# Nanobody mutations against a ribosomal subunit interface protein

The target was a ribosomal subunit interface protein from an unclassified Oleiphilus, possibly a single domain of it.

Target sequence: MLYLNVNEKVLAYWERTIDLYYNIHLGSLVDDIESVNLFIDKQTSVQDTVYRCELDVIPANGQKISIALELENCGAAIEQIFAKARRSMLRRIRGINEPKTVAQTG

Starting nanobody, numbered sequentially: EVQLAESGGGLVEPGGSLRLSCAASGRSFEDDAMGWGRQAPGKQRELVATISYSGRKFYVDSVKGRFTISRDNAKNTVYLQMNSLKPEDTAVYYCNAFYLDSSGGEKESWGQGTQVTVSS

All structures and binding outcomes described here were computed, and none was measured.

## His54, Tyr58 and Tyr107

The first design put histidine in place of the nanobody's Ser54 and tyrosine in place of both Phe58 and Lys107. It was predicted to bind far worse than the starting nanobody, which remained the template (the best design so far). Ser54 and Phe58, in CDR2, had respectively hydrogen-bonded to target Glu15 and rested against target Glu8, while Lys107, in CDR3, had made a backbone hydrogen bond with target Tyr13. No reliable pose emerged to show which mutation mattered.

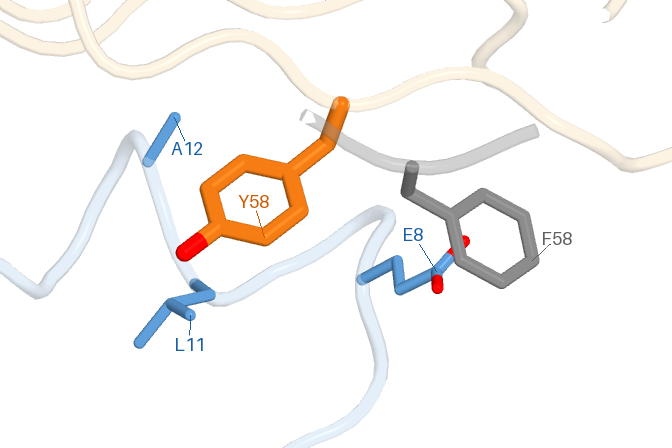
Tyrosine in place of Phe58 near target Glu8, Leu11 and Ala12, with the old side chain gray, the new orange and target residues blue. Here and below, any dashes link polar atoms that lie close in one sampled model; the text follows the consensus of the predictions, so the two can differ.

## Asn50 and Asn53

With asparagine in place of both Thr50 and Tyr53 in CDR2, the model judged binding far less likely. Thr50 had only grazed target Glu8, but Tyr53 had lain against target Glu15 and Arg16 and hydrogen-bonded to Asp19. Asparagine may have been too short to do the same, although the pose was uncertain.

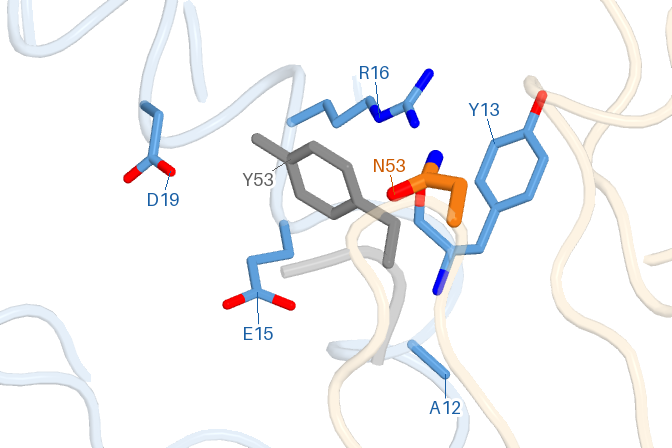
Asparagine in place of Tyr53, near target Glu15, Arg16 and Asp19.

## Tyr56 and Gln99

Tyrosine in place of Arg56 and glutamine in place of Tyr99 gave much worse predicted binding, without a dependable pose. Tyr99, in CDR3, had scarcely reached target Tyr13. The likelier loss was the salt bridge from Arg56, in CDR2, to target Glu15, which neutral tyrosine could not form.

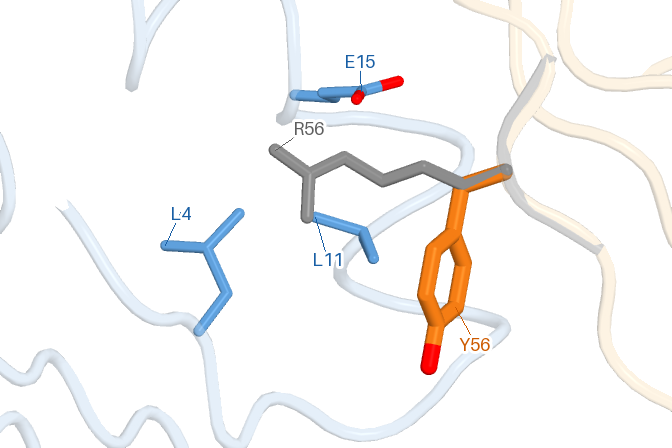
Tyrosine in place of Arg56, overlaid on the template's pose near target Leu4, Leu11 and Glu15.

## Glu31, Glu53 and Val106

A design with glutamate in place of both Asp31 and Tyr53, and valine in place of Glu106, was far less likely to bind, by the model, and could not be placed confidently. Position 31, in CDR1, kept the charge that had paired with target Arg16, but position 53 brought an acid toward target Glu15 and Asp19. Valine could reproduce neither Glu106's salt bridge to target Lys42 nor its hydrogen bonds to Trp14 and Tyr51.

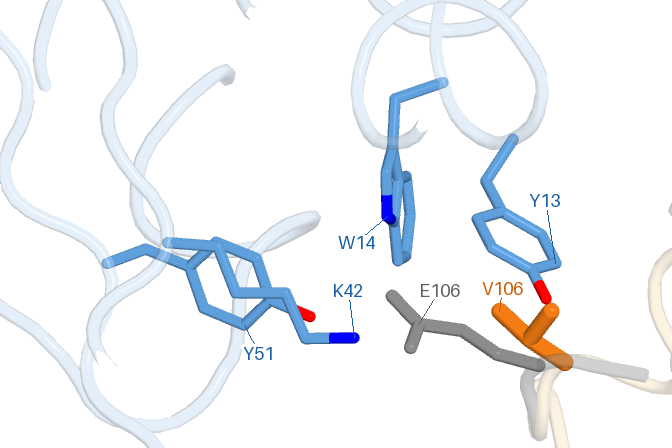
Valine in place of Glu106, overlaid on the template's pose near target Tyr13, Trp14, Lys42 and Tyr51.

## Thr98 and Ser107

Threonine in place of Phe98 and serine in place of Lys107, both in CDR3, were predicted to make binding much worse. Phe98 had covered target Lys9, Ala12 and Tyr13, a patch that small, polar threonine perhaps filled poorly. Serine could in principle have kept the backbone bond at 107, but the pose was unresolved.

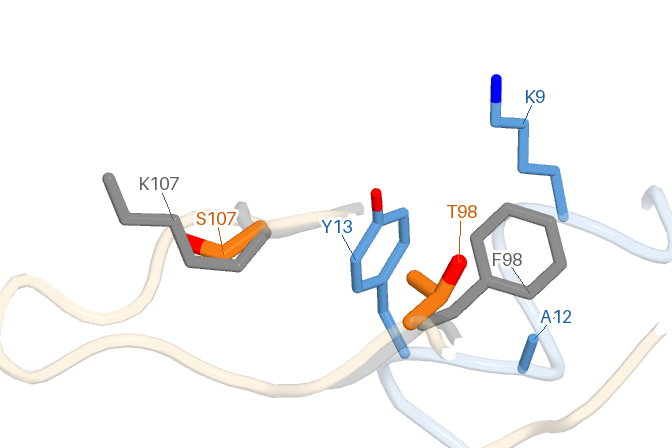
Threonine in place of Phe98 and serine in place of Lys107, overlaid on the template's pose near target Lys9, Ala12 and Tyr13.

## Phe54 and Asp104

The model rated binding far less likely with phenylalanine in place of Ser54 and aspartate in place of Gly104, and found no convincing pose. Gly104, in CDR3, had merely brushed target Trp14. Like histidine earlier, phenylalanine exchanged the small hydroxyl beside target Glu15 for a ring, possibly crowding it.

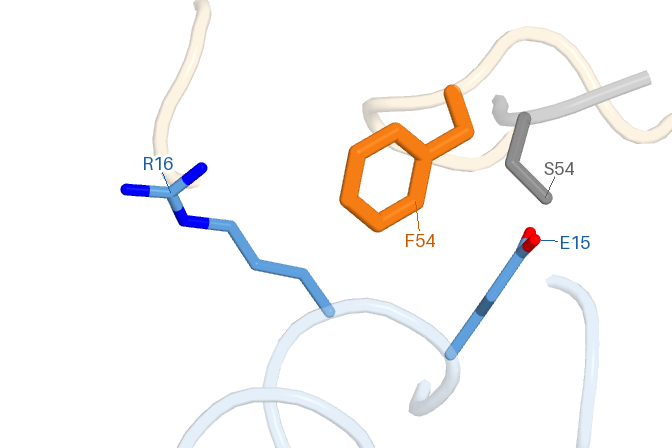
Phenylalanine in place of Ser54, near target Glu15 and Arg16.

## Asp52 and Trp53

Aspartate in place of Ser52, with tryptophan in place of Tyr53, was predicted to bind far worse. Ser52 had hydrogen-bonded to target Glu15, which aspartate would probably repel, and tryptophan lacked tyrosine's hydroxyl. Without a trustworthy pose, both explanations remained tentative.

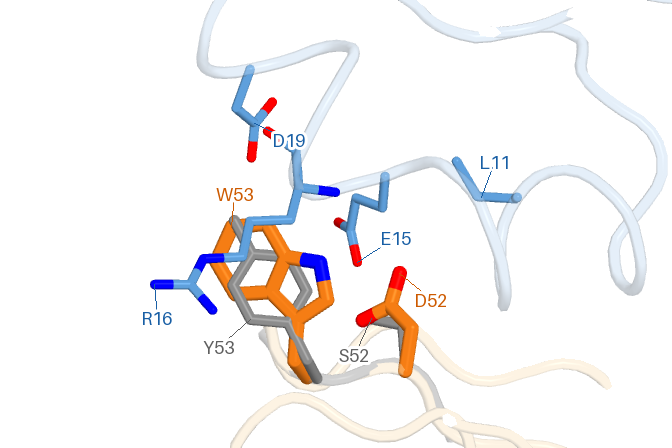
Aspartate in place of Ser52 and tryptophan in place of Tyr53, overlaid on the template's pose near target Glu15, Arg16 and Asp19.

## Phe33 and His53

Phenylalanine in place of Ala33 and histidine in place of Tyr53 left the nanobody much less likely to bind, by the model, and its placement uncertain. Ala33, in CDR1, had sat against target Ala12, perhaps leaving no room for a ring, and histidine may have fallen short of target Asp19.

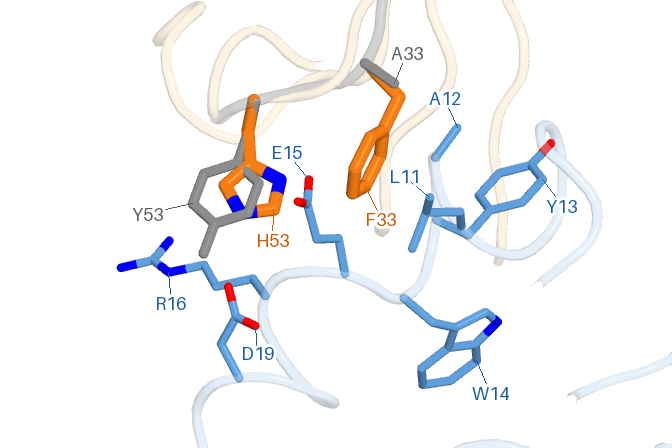
Phenylalanine in place of Ala33 and histidine in place of Tyr53, overlaid on the template's pose near target Ala12, Glu15, Arg16 and Asp19.

## Thr52 and Ile98

With threonine in place of Ser52 and isoleucine in place of Phe98, the design was predicted to bind far better and became the template. Thr52 kept the hydrogen bond to target Glu15 and, with an extra methyl group, also packed against it. Ile98 still covered target Lys9, Ala12 and Tyr13, so those contacts needed no aromatic ring. Nearby, Tyr53 gained packing against target Asp19, and Ser54 a backbone hydrogen bond with Glu15. CDR2 seemed better seated, although neither mutation was tested alone.

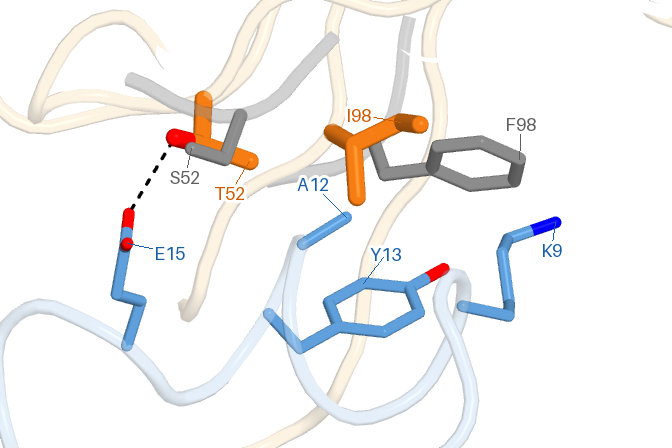
Threonine in place of Ser52 and isoleucine in place of Phe98, near target Lys9, Ala12, Tyr13 and Glu15.

## Asn53 and Leu107

Asparagine in place of Tyr53 and leucine in place of Lys107 made binding far less likely, by the model, and yielded no credible pose. Lys107 had only skimmed target Tyr13 in this template, so suspicion fell on losing the tyrosine that spanned target Glu15, Arg16 and Asp19.

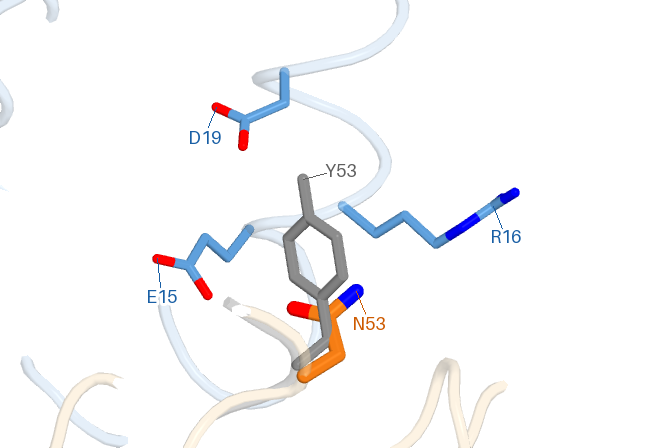
Asparagine in place of Tyr53, overlaid on the template's pose near target Glu15, Arg16 and Asp19.

## Thr57, Gly103 and Asp108

This design carried threonine in place of Lys57, glycine in place of Ser103 and aspartate in place of Glu108. It was predicted to bind better and became the template. Positions 57 and 103 made no lasting target contact before or after. In CDR3, the shorter Asp108 preserved the salt bridge to target Lys9 and added a hydrogen bond to Tyr13, a plausible but unisolated source of the gain.

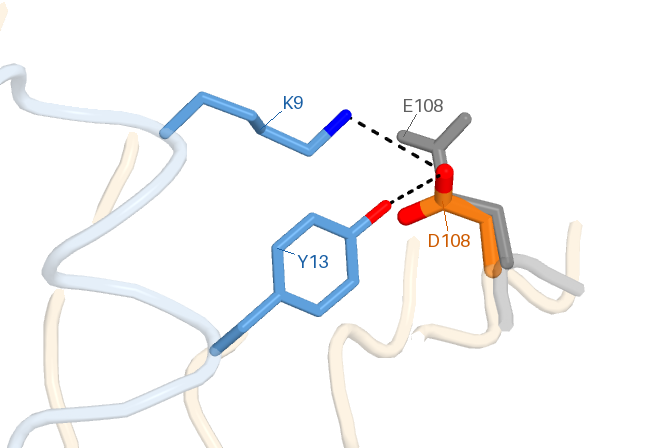
Aspartate in place of Glu108, near target Lys9 and Tyr13.

## Lys53 and Tyr100

Predicted binding was far worse with lysine in place of Tyr53 and tyrosine in place of Leu100, and no pose was reliable. Lysine removed the ring and set a positive charge near target Arg16. Leu100, in CDR3, had nestled against target Tyr13 and Trp14, where a larger side chain may have fitted poorly.

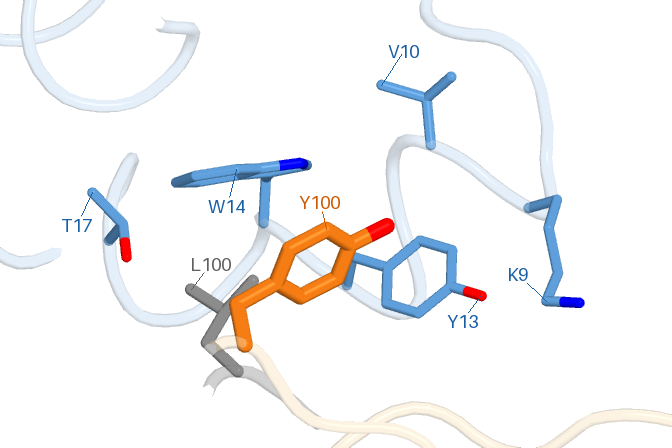
Tyrosine in place of Leu100, overlaid on the template's pose near target Tyr13 and Trp14.

## Tyr34 and Gln105

Tyrosine in place of Met34 (CDR1) and glutamine in place of Gly105 (CDR3) made the design more likely to bind, by the model, and both entered the template. Neither position touched the target consistently before or after, and Leu100 lost its packing against target Tyr13. The contacts did not explain the gain.

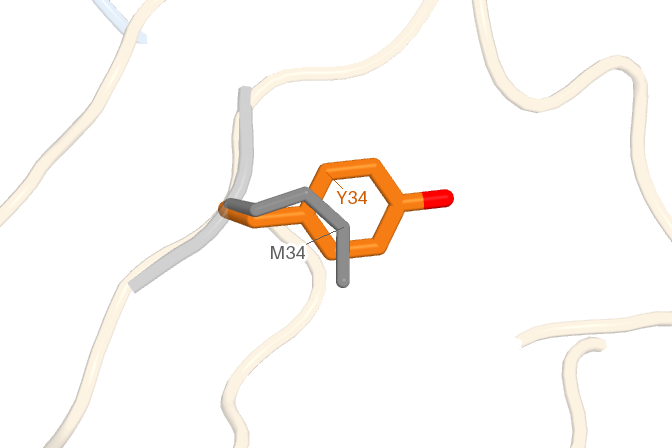
Tyrosine in place of Met34, with no target residue close enough to draw.

## Arg53, Glu58 and Trp100

Arginine in place of Tyr53, glutamate in place of Phe58 and tryptophan in place of Leu100 were together predicted to bind far worse. The pose shifted. Trp100 reached beyond target Trp14 to Lys9, Val10, Tyr13 and Tyr51, but Arg53 left target Glu15, Arg16 and Asp19 for Tyr13. Glu58 lost phenylalanine's contacts with target Glu8 and Leu11, and Asp31 its salt bridge to target Arg16. The new contacts apparently could not offset these losses.

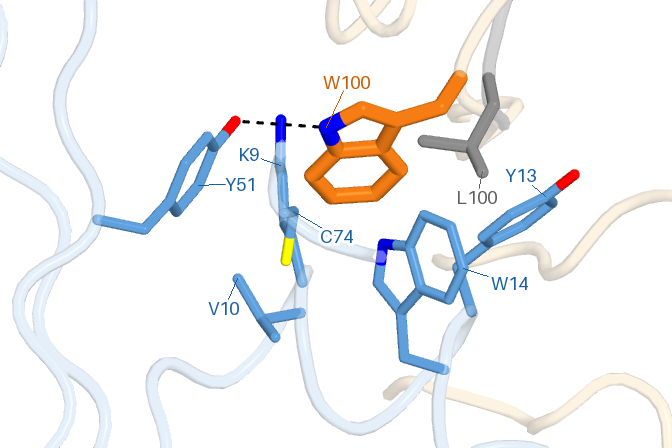
Tryptophan in place of Leu100 near target Lys9, Val10, Tyr13, Trp14 and Tyr51, with the template overlaid on the new pose.

## Thr28, Ser55 and Pro102

With threonine in place of Ser28, serine in place of Gly55 and proline in place of Ser102, the design was about as likely to bind, by the model, and the template was retained. These positions, one in each CDR, made no steady target contact in either form.

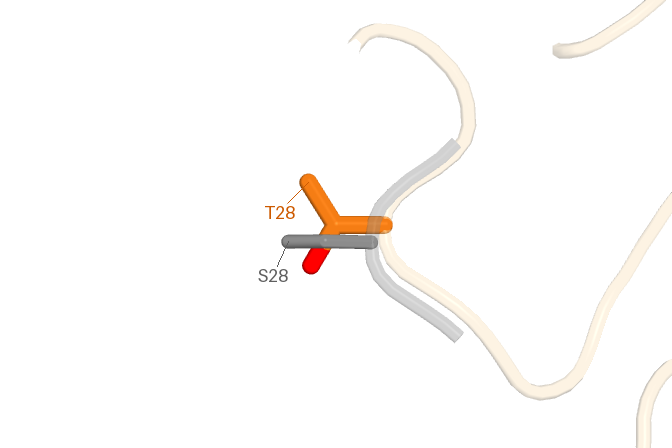
Threonine in place of Ser28, with no target residue close enough to draw.

## Met107 and Tyr108

Methionine in place of Lys107 and tyrosine in place of Asp108 were predicted to bind worse and were not kept. Met107 made a backbone hydrogen bond with target Tyr13, and Leu100 regained packing there. However, Tyr108 lost aspartate's salt bridge to target Lys9 and hydrogen bond to Tyr13, and Ile98 lost contact with Lys9, suggesting that the acid helped anchor CDR3.

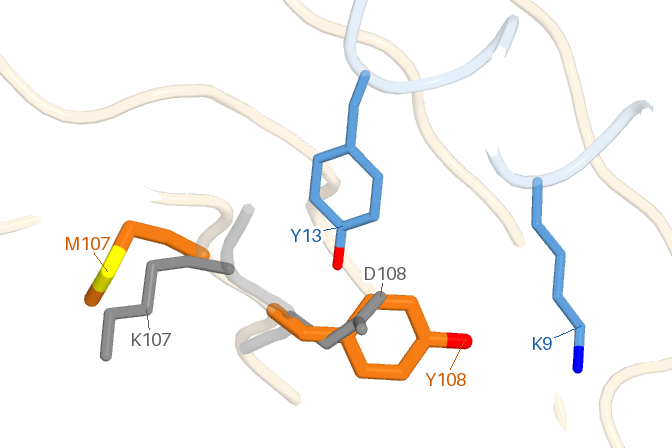
Methionine in place of Lys107 and tyrosine in place of Asp108, near target Lys9 and Tyr13.

## The final design and the target's preferences

The best design carried Tyr34, Thr52, Thr57, Ile98, Gly103, Gln105 and Asp108. It had a confidently modelled interface and was predicted to bind far better than the starting nanobody.

Final sequence: EVQLAESGGGLVEPGGSLRLSCAASGRSFEDDAYGWGRQAPGKQRELVATITYSGRTFYVDSVKGRFTISRDNAKNTVYLQMNSLKPEDTAVYYCNAIYLDSGGQEKDSWGQGTQVTVSS

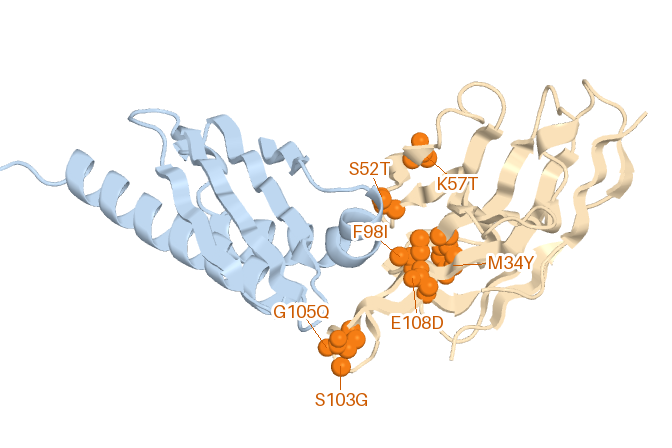
The final complex, with the target pale blue, the nanobody pale orange and mutated side chains as orange spheres.

The predictions favored a binder that matched the charges along the target's helical surface from Glu8 to Asp19. Binder acids at 31, 106 and 108 paired with target Arg16, Lys42 and Lys9, respectively, while target Glu15 was held by Arg56 and the small hydroxyl-bearing Thr52 and Ser54. Tyr53 spanned target Glu15, Arg16 and Asp19, and every design replacing it was predicted to bind far worse, though always alongside other mutations.

Nonpolar binder residues completed the interface: small Ala33 against target Ala12, Phe58 against Glu8 and Leu11, Ile98 across Lys9, Ala12 and Tyr13, and Leu100 against Trp14. With the same caveat about combined mutations, the predictions argued against rings at binder positions 33, 54 and 100, acids at 52 and 58, a small polar residue at 98, and removing the charges at 56, 106 or 108.